# A minibinder for a putative antitoxin from Breznakibacter xylanolyticus

The target is a putative toxin-antitoxin system antitoxin component (TIGR02293 family) from Breznakibacter xylanolyticus, or possibly one domain of it. The site spans helices and loops with both charged and nonpolar side chains, and a 94-residue minibinder meets it with helices 1 and 2.

Target sequence: MIATLGGNVTWNNMKEKVAFIRHGLPDESIEAIGQKANLPVRQLLEYMGVAQTTYNKKKREHERMDSRNSELVLVLSEVLDFGIEVFSQEQEKFQRWLKKSNVSLGGVSPESLFDSITGIDEVRNALYRLEYGNMA

Starting binder sequence: GIAEVRAIIAELKAEIAYTKVQIPEQAQFIADLKALAKALKDAGDDSGAGKDERRITSDLLETSKDFYELLGSKLAKYKQLLKEAQAELARLLS

Predicted structure:
């Protein structure tokens, strides 16, 4: 469930998720993710490849994000929510894992992959392997 | 009801059994990483690639120790939940 919208938006299906992405998420979504993940907004903007000046302008003008950034924010929010659950709410351990090199990701840190949907999916898969093991 | 509580008990027992397998596997993985870290240190490769290898191994060792602690915490949590579910089953059968 996405708390990053700052709103009363709750959905249980992919159709509603896609509709939010196409409509565009409010800029407050980045700030909400930052609070949830204990990350500064500046760091999240770096992850997403969003210029500070672009963010400041959209925030000042109350513009909605484009669909690329909306999808990125939404998917990132989901991975961060999953990650903190994997780490049993131990923020420091999760933050350490995000910043440290990870062999299953080719030797890069998970946070270095947050600038694309593909990269975020790889981090999601790494968290899934950590939570459920690689039993197969 | 009774059937639902029995299903929860079965799931918790499976999770406990799986976590118990993971713990020694993670301990062995950490031991292997420690051995690798020592071998990389002894090799003394001061090139960029050598330094990267040592950094990656050190990072992985640190996060692997964190995960080992999390497995212990998960095991304790699942055991407590199992105890509670078994008490509920006993109550429902009384």
């Amino acid at each position: 469930m996405i708390a990053t919208l700052g709103g009363n938006v709750t959905w249980n299906n992919m159709k509603e998720k896609v509709a939010f992405i196409r409509h565009g998420l409010p800029d407050e979504s980045i700030e909400a993710i930052g609070q949830k993940a204990n990350l500064p907004v500046r760091q999240l903007l770096e992850y997403m490849g969003v210029a500070q000046t672009t963010y400041n302008k959209k925030k000042r003008e109350h513009e909605r994000m484009d669909s690329r950034n909306s999808e990125l924010v939404l998917v990132l929010s989901e991975v961060l929510d999953f990650g903190i659950e994997v780490f049993s709410q131990e923020q420091e351990k999760f933050q350490r894992w995000l910043k440290k090199s990870n062999v299953s990701l080719g030797g890069v840190s998970p946070e270095s992959l947050f600038d694309s949907i593909t990269g975020i999916d790889e981090v999601r898969n790494a968290l899934y392997r950590l939570e459920y093991g690689n039993m197969a | 009801g009774i059937a639902e509580v029995r299903a929860i008990i079965a799931e918790l027992k499976a999770e406990i059994a799986y976590t118990k397998v993971q713990i020694p596997e993670q301990a062995q993985f950490i031991a292997d990483l420690k051995a690798l870290a020592k071998a990389l240190k002894d090799a003394g490769d001061d090139s960029g690639a050598g330094k990267d290898e040592r950094r990656i191994t050190s990072d992985l060792l640190e996060t692997s120790k964190d995960f080992y602690e999390l497995l212990g915490s998960k095991l304790a949590k699942y055991k407590q939940l199992l105890k509670e579910a078994q008490a509920e089953l006993a109550r429902l059968l009384s």

All structures and binding effects here are computed, and only experiments could confirm them. Each trial makes one mutation in the running best, which begins as the starting binder.

## Across the face of the site

What does E to L at position 62 do, where the binder's E rests against target R96 and forms salt bridges with R96 and K100?

Prediction: Computed binding goes down, and the mutation is dropped. The variant cannot be placed reliably on the target. L has no charge to offer these basic residues, which probably accounts for the loss.

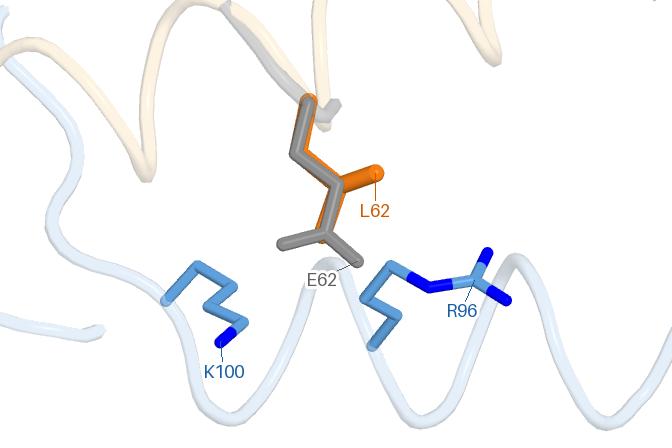
E to L at position 62, overlaid on the earlier design's pose, with the old side chain gray, the new one orange and target R96 and K100 blue. Only one of the repeated predictions is pictured each time, with dashes for its possible hydrogen bonds; only those that persist from model to model count as bonds in the text.

What about I to S at position 56, where the binder's I only grazes target S101, V103 and G107?

Prediction: The variant is predicted to bind more weakly and is set aside. Its position on the target is uncertain. Even a glancing nonpolar side chain may help cover this loop, and S also tends to support a helix less well.

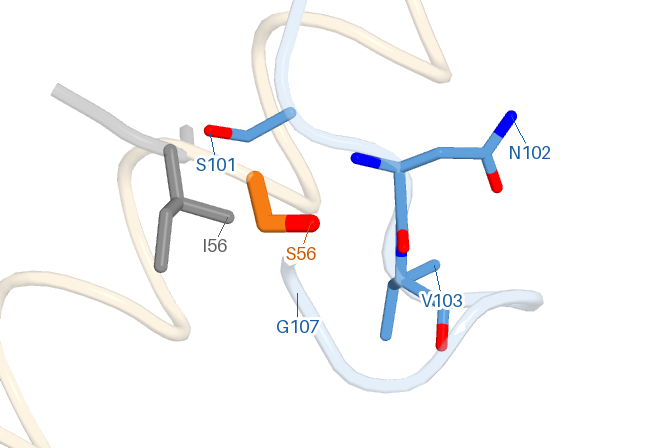
I to S at position 56, with target S101, N102, V103 and G107.

What follows from E to R at position 15, where the binder's E on helix 1 has no lasting contact with the target?

Prediction: Computed binding goes up sharply, and this variant becomes the running best. R15 forms a salt bridge with target E131, and binder Y18 gains a hydrogen bond to the backbone of target N134. Reversing the charge likely turns repulsion from E131 into attraction.

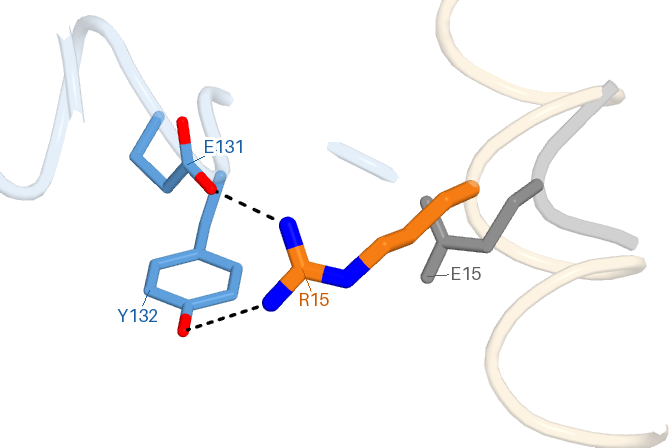
E to R at position 15, with target E131 and Y132.

How does E to Q at position 69 fare, where the binder's E lies against target K93 in a salt bridge?

Prediction: The mutation is predicted to diminish binding, so E69 stays. Q only brushes K93, and binder Y18 loses its hydrogen bond to target N134. Since Q is nearly the same shape as E, the missing charge is the likely cause.

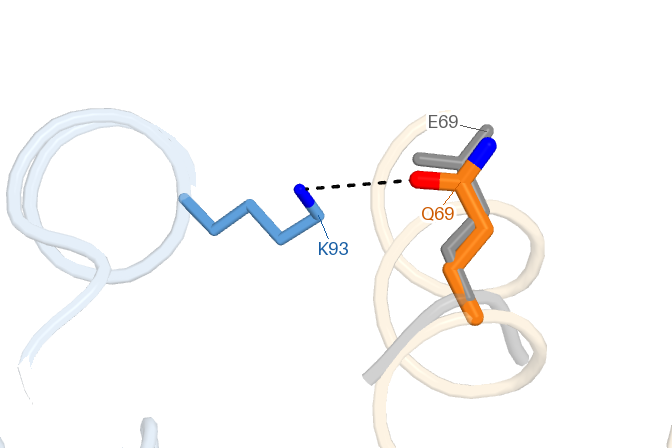
E to Q at position 69, with target K93.

What happens with T to V at position 63, where the binder's T sits against target W97 and K100?

Prediction: Computed binding goes down, and T63 is retained. V touches the same residues, but binder I56 loses the packing against target S101 that it has in the running best. Replacing a hydroxyl with a methyl may subtly shift how helix 2 sits.

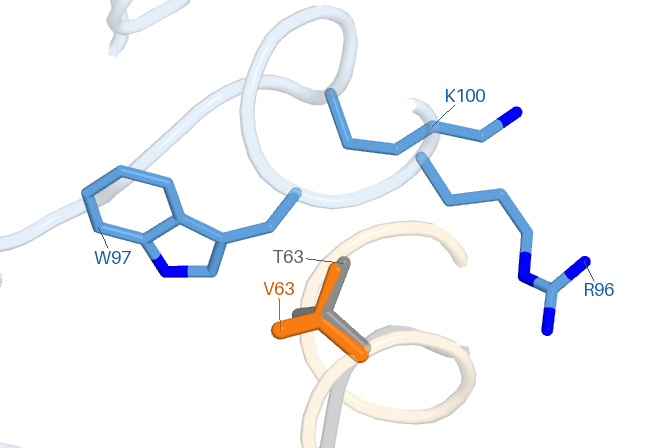
T to V at position 63, with target R96, W97 and K100.

## Helix 1 and the target's C-terminal end

What does Y to W at position 18 do, where the binder's Y hydrogen-bonds to the backbone of target Y132, G133 and N134 and leans on Y132, G133 and M135?

Prediction: Computed binding is about the same, so the running best stands. W makes only faint contact with target residues 130 to 133 and M135. The hydrogen bonds of Y seem to add little, perhaps because water can satisfy the same backbone groups.

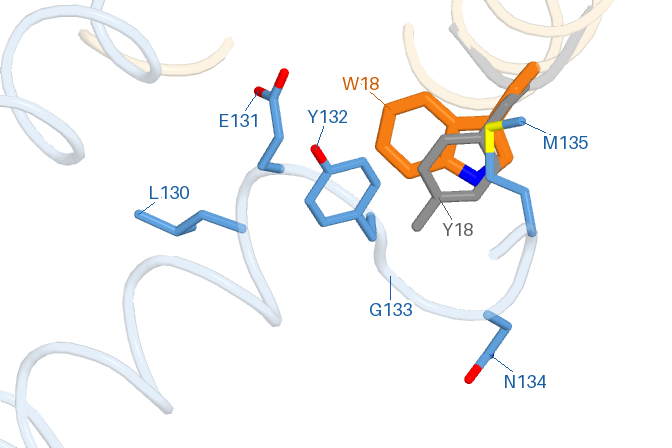
Y to W at position 18, with target residues L130 through M135.

And Y to M at position 18, which puts a flexible chain in place of the ring making those contacts?

Prediction: The variant is predicted to bind about as tightly, and Y18 remains. M merely skims target E131, which suggests that neither a ring nor a hydroxyl is essential here.

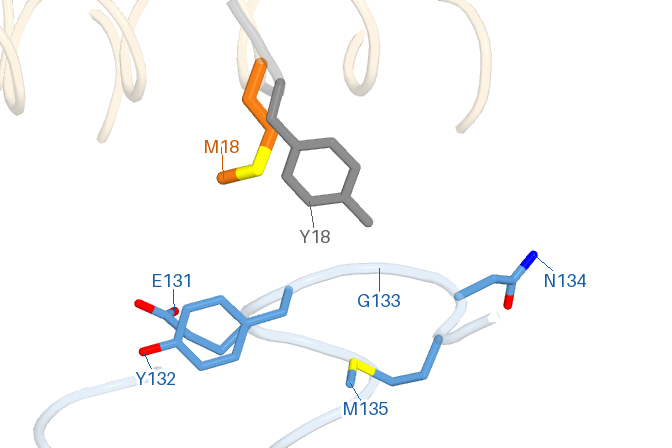
Y to M at position 18, with target residues E131 through M135.

What comes of R to D at position 15, where the binder's R forms a salt bridge with target E131?

Prediction: The variant is predicted to bind more weakly and is not kept. D finds no stable partner on the target. Like the original E, it places a negative charge near E131, which is probably unfavorable.

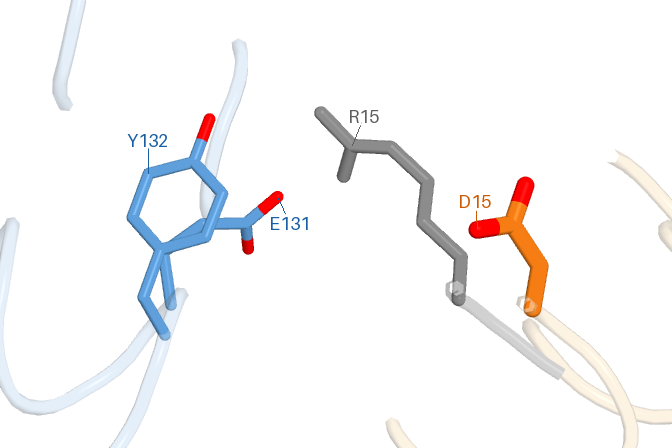
R to D at position 15, with target E131 and Y132.

## Along helix 2

How does I to E at position 56 fare, where the binder's I now rests against target S101?

Prediction: Computed binding goes down, so I56 stays. E lightly touches target S101 and G107, and binder D59 loses its packing against S101. Together with the result for S, this suggests that polar side chains suit the position poorly.

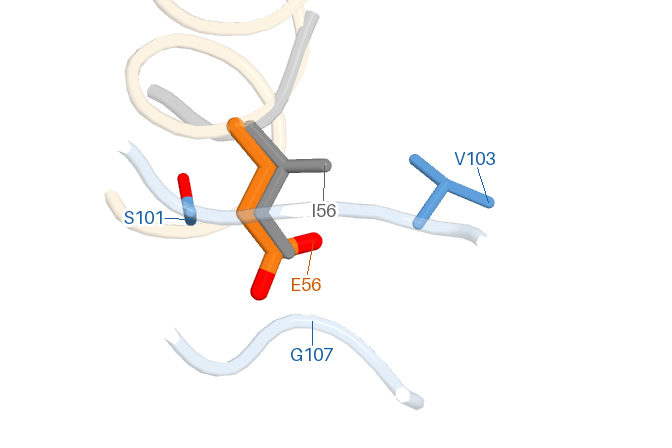
I to E at position 56, with target S101, V103 and G107.

What about E to N at position 62, where the binder's E pairs with the charges of target R96 and K100?

Prediction: The mutation is predicted to diminish binding greatly and is dropped. No dependable bound arrangement emerges. With both nonpolar L and polar N falling short, the position likely needs the negative charge of E, and perhaps its reach.

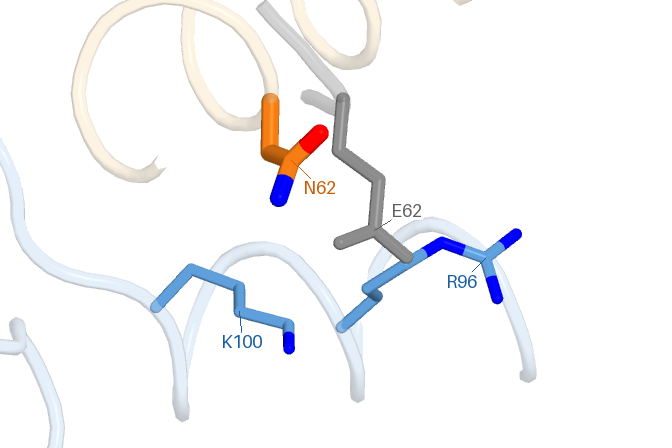
E to N at position 62, overlaid on the earlier design's pose, with target R96 and K100.

What happens with L to Y at position 70, where the binder's L lies against target F87?

Prediction: The variant is predicted to bind far more weakly, leaving the running best unchanged. It has no trustworthy placement on the target. The large, rigid ring with its polar tip may not fit the space beside F87.

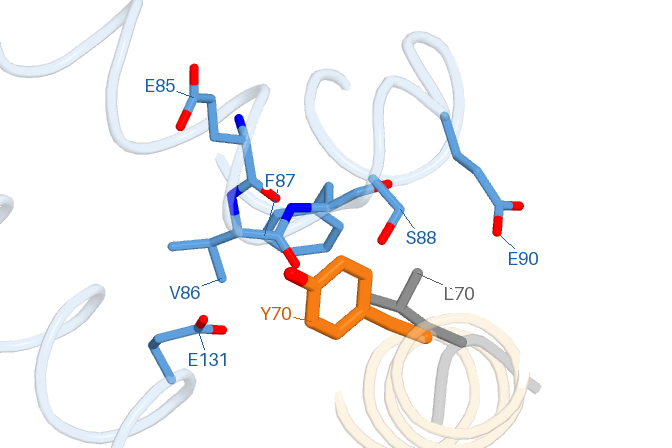
L to Y at position 70, overlaid on the earlier design's pose, with target E85, V86, F87, S88, E90 and E131.

What does D to E at position 59 do, where the binder's D nestles against target K100 and S101 and hydrogen-bonds to the backbone and side chain of S101?

Prediction: Computed binding goes down steeply, and D59 is retained. E keeps the hydrogen bonds and the K100 contact but no longer packs against S101, and binder R55 loses its hydrogen bond to S101. The charge is the same, so the extra length probably upsets a close fit with this loop.

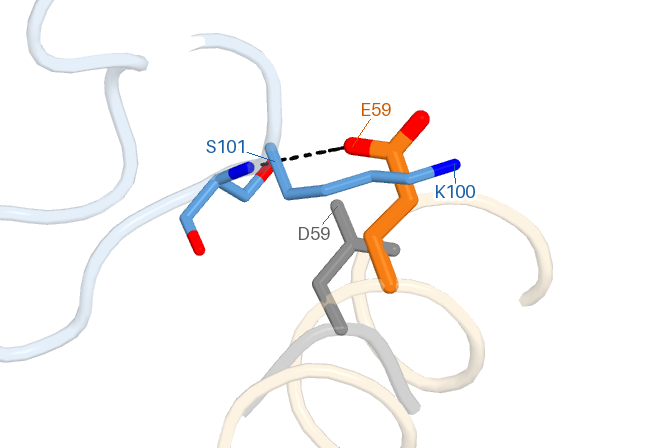
D to E at position 59, with target K100 and S101.

## Around target L130 and E131

What follows from R to K at position 15, where the binder's R pairs with target E131?

Prediction: Computed binding is essentially unchanged, and R15 stays. K holds no persistent target contact, and binder Y18 loses its hydrogen bond to target N134. A positive charge near E131 may therefore matter more than a fixed salt bridge.

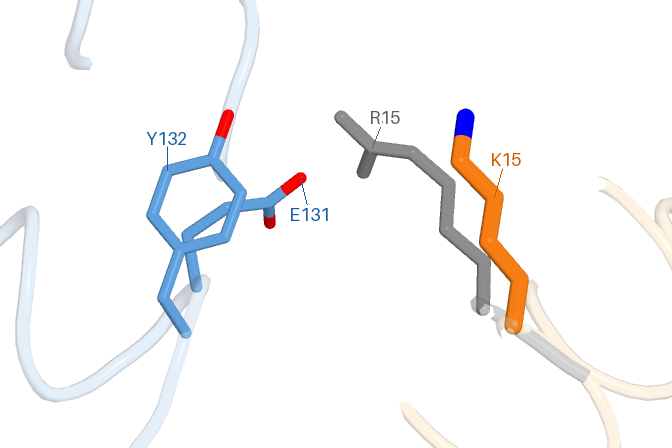
R to K at position 15, with target E131 and Y132.

How does F to R at position 67 fare, where the binder's F presses against target L130?

Prediction: The mutation is predicted to diminish binding and is set aside. R still reaches L130, but binder Y18 loses its hydrogen bond to target N134, and binder I56 its packing against target S101. A charged group is likely a poorer match than an aromatic ring for this nonpolar surface.

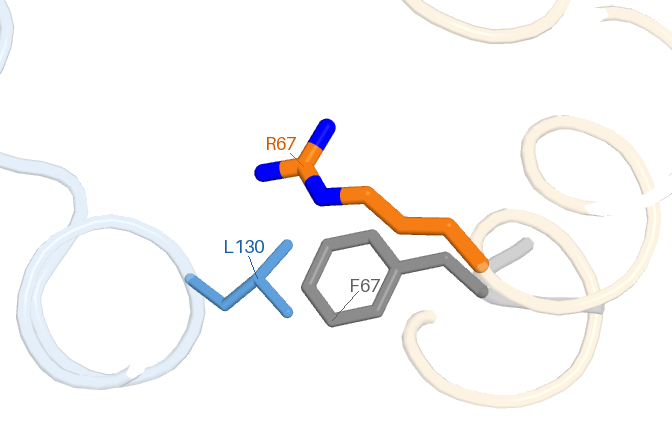
F to R at position 67, with target L130.

What comes of R to N at position 15, which replaces the binder's salt-bridge partner for target E131 with a short amide?

Prediction: The variant is predicted to bind much more weakly and is dropped. How it would sit on the target is unclear. Losing the positive charge probably contributes, but the contacts do not explain why the drop is larger than with D.

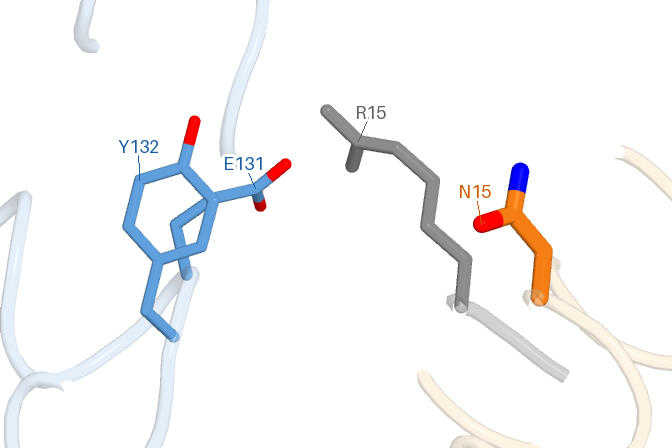
R to N at position 15, with target E131 and Y132.

And R to H at position 15, which replaces that same partner for target E131 with a small ring?

Prediction: Computed binding goes down, so R15 remains. H makes no lasting contact with the target. It is shorter than R or K and mostly uncharged at neutral pH, so it presumably offers E131 little attraction.

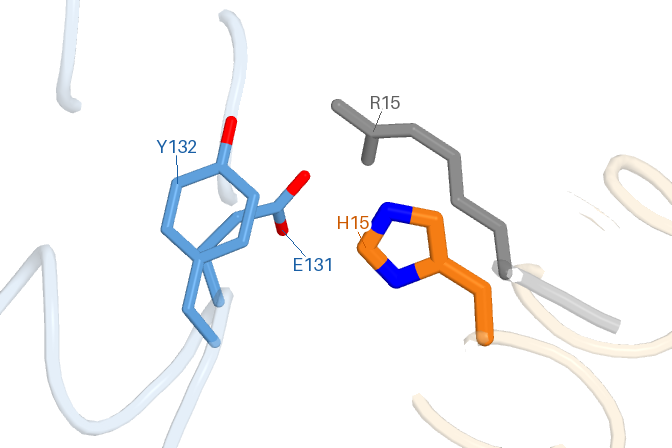
R to H at position 15, with target E131 and Y132.

## Beside target V103 and F87

What does L to V at position 60 do, where the binder's L sits against target V103?

Prediction: The mutation is predicted to boost binding and joins the running best. V touches V103 just as L does, so the contacts do not explain the gain. The shorter side chain may simply fit the loop more comfortably.

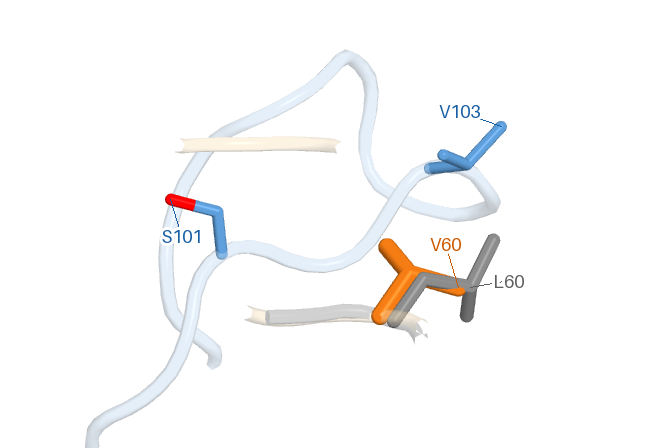
L to V at position 60, with target S101 and V103.

What about L to V at position 70, where the binder's L rests on target F87?

Prediction: The variant is predicted to bind more tightly and becomes the running best. V keeps the F87 contact, binder F67 now also packs against target V86 and F87, and binder Q22 gains a hydrogen bond to the backbone of target L130. A smaller side chain probably lets its neighbors settle closer, which fits the loss seen with bulky Y.

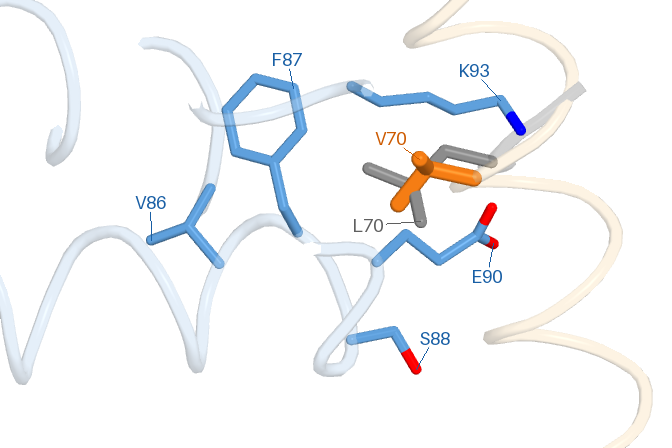
L to V at position 70, with target V86, F87, S88, E90 and K93.

## The interface as a whole

The best design overall carries E to R at position 15, L to V at position 60 and L to V at position 70. It is predicted to bind far more tightly than the starting binder, and its interface is modelled with confidence.

Final binder sequence: GIAEVRAIIAELKARIAYTKVQIPEQAQFIADLKALAKALKDAGDDSGAGKDERRITSDVLETSKDFYEVLGSKLAKYKQLLKEAQAELARLLS

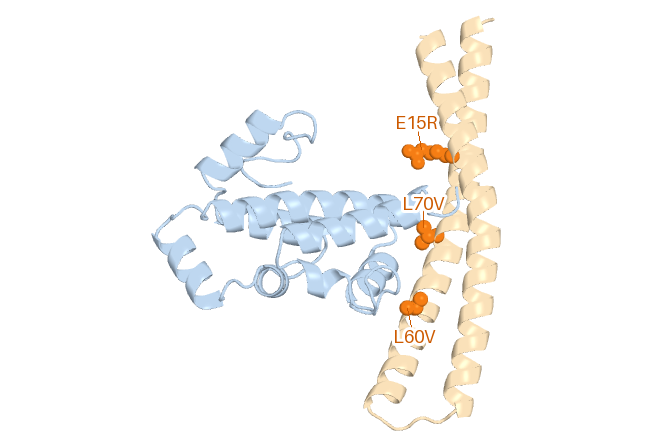
The final complex, with the target pale blue, the binder pale orange and the side chains that differ from the start as orange spheres.

Against this target, the predictions favor matched charges: E at binder position 62 for target R96 and K100, E at 69 for target K93, and R or K at 15 near target E131. Binder D66 and K74 also form modelled salt bridges, with target R96 and E131 respectively, though no trial tests them.

They also favor a close fit along helix 2. That means nonpolar I56, short acidic D59 and compact V60 facing the target's K100 to V103 loop, T63 against target W97, and aromatic F67 with small V70 on the patch formed by target V86, F87 and L130. Binder position 18 tolerates Y, W or M.

The predictions disfavor neutral replacements at binder positions 62 and 69, acidic or neutral residues at 15, polar ones at 56, a longer acid at 59, V at 63, R at 67 and a bulky ring at 70.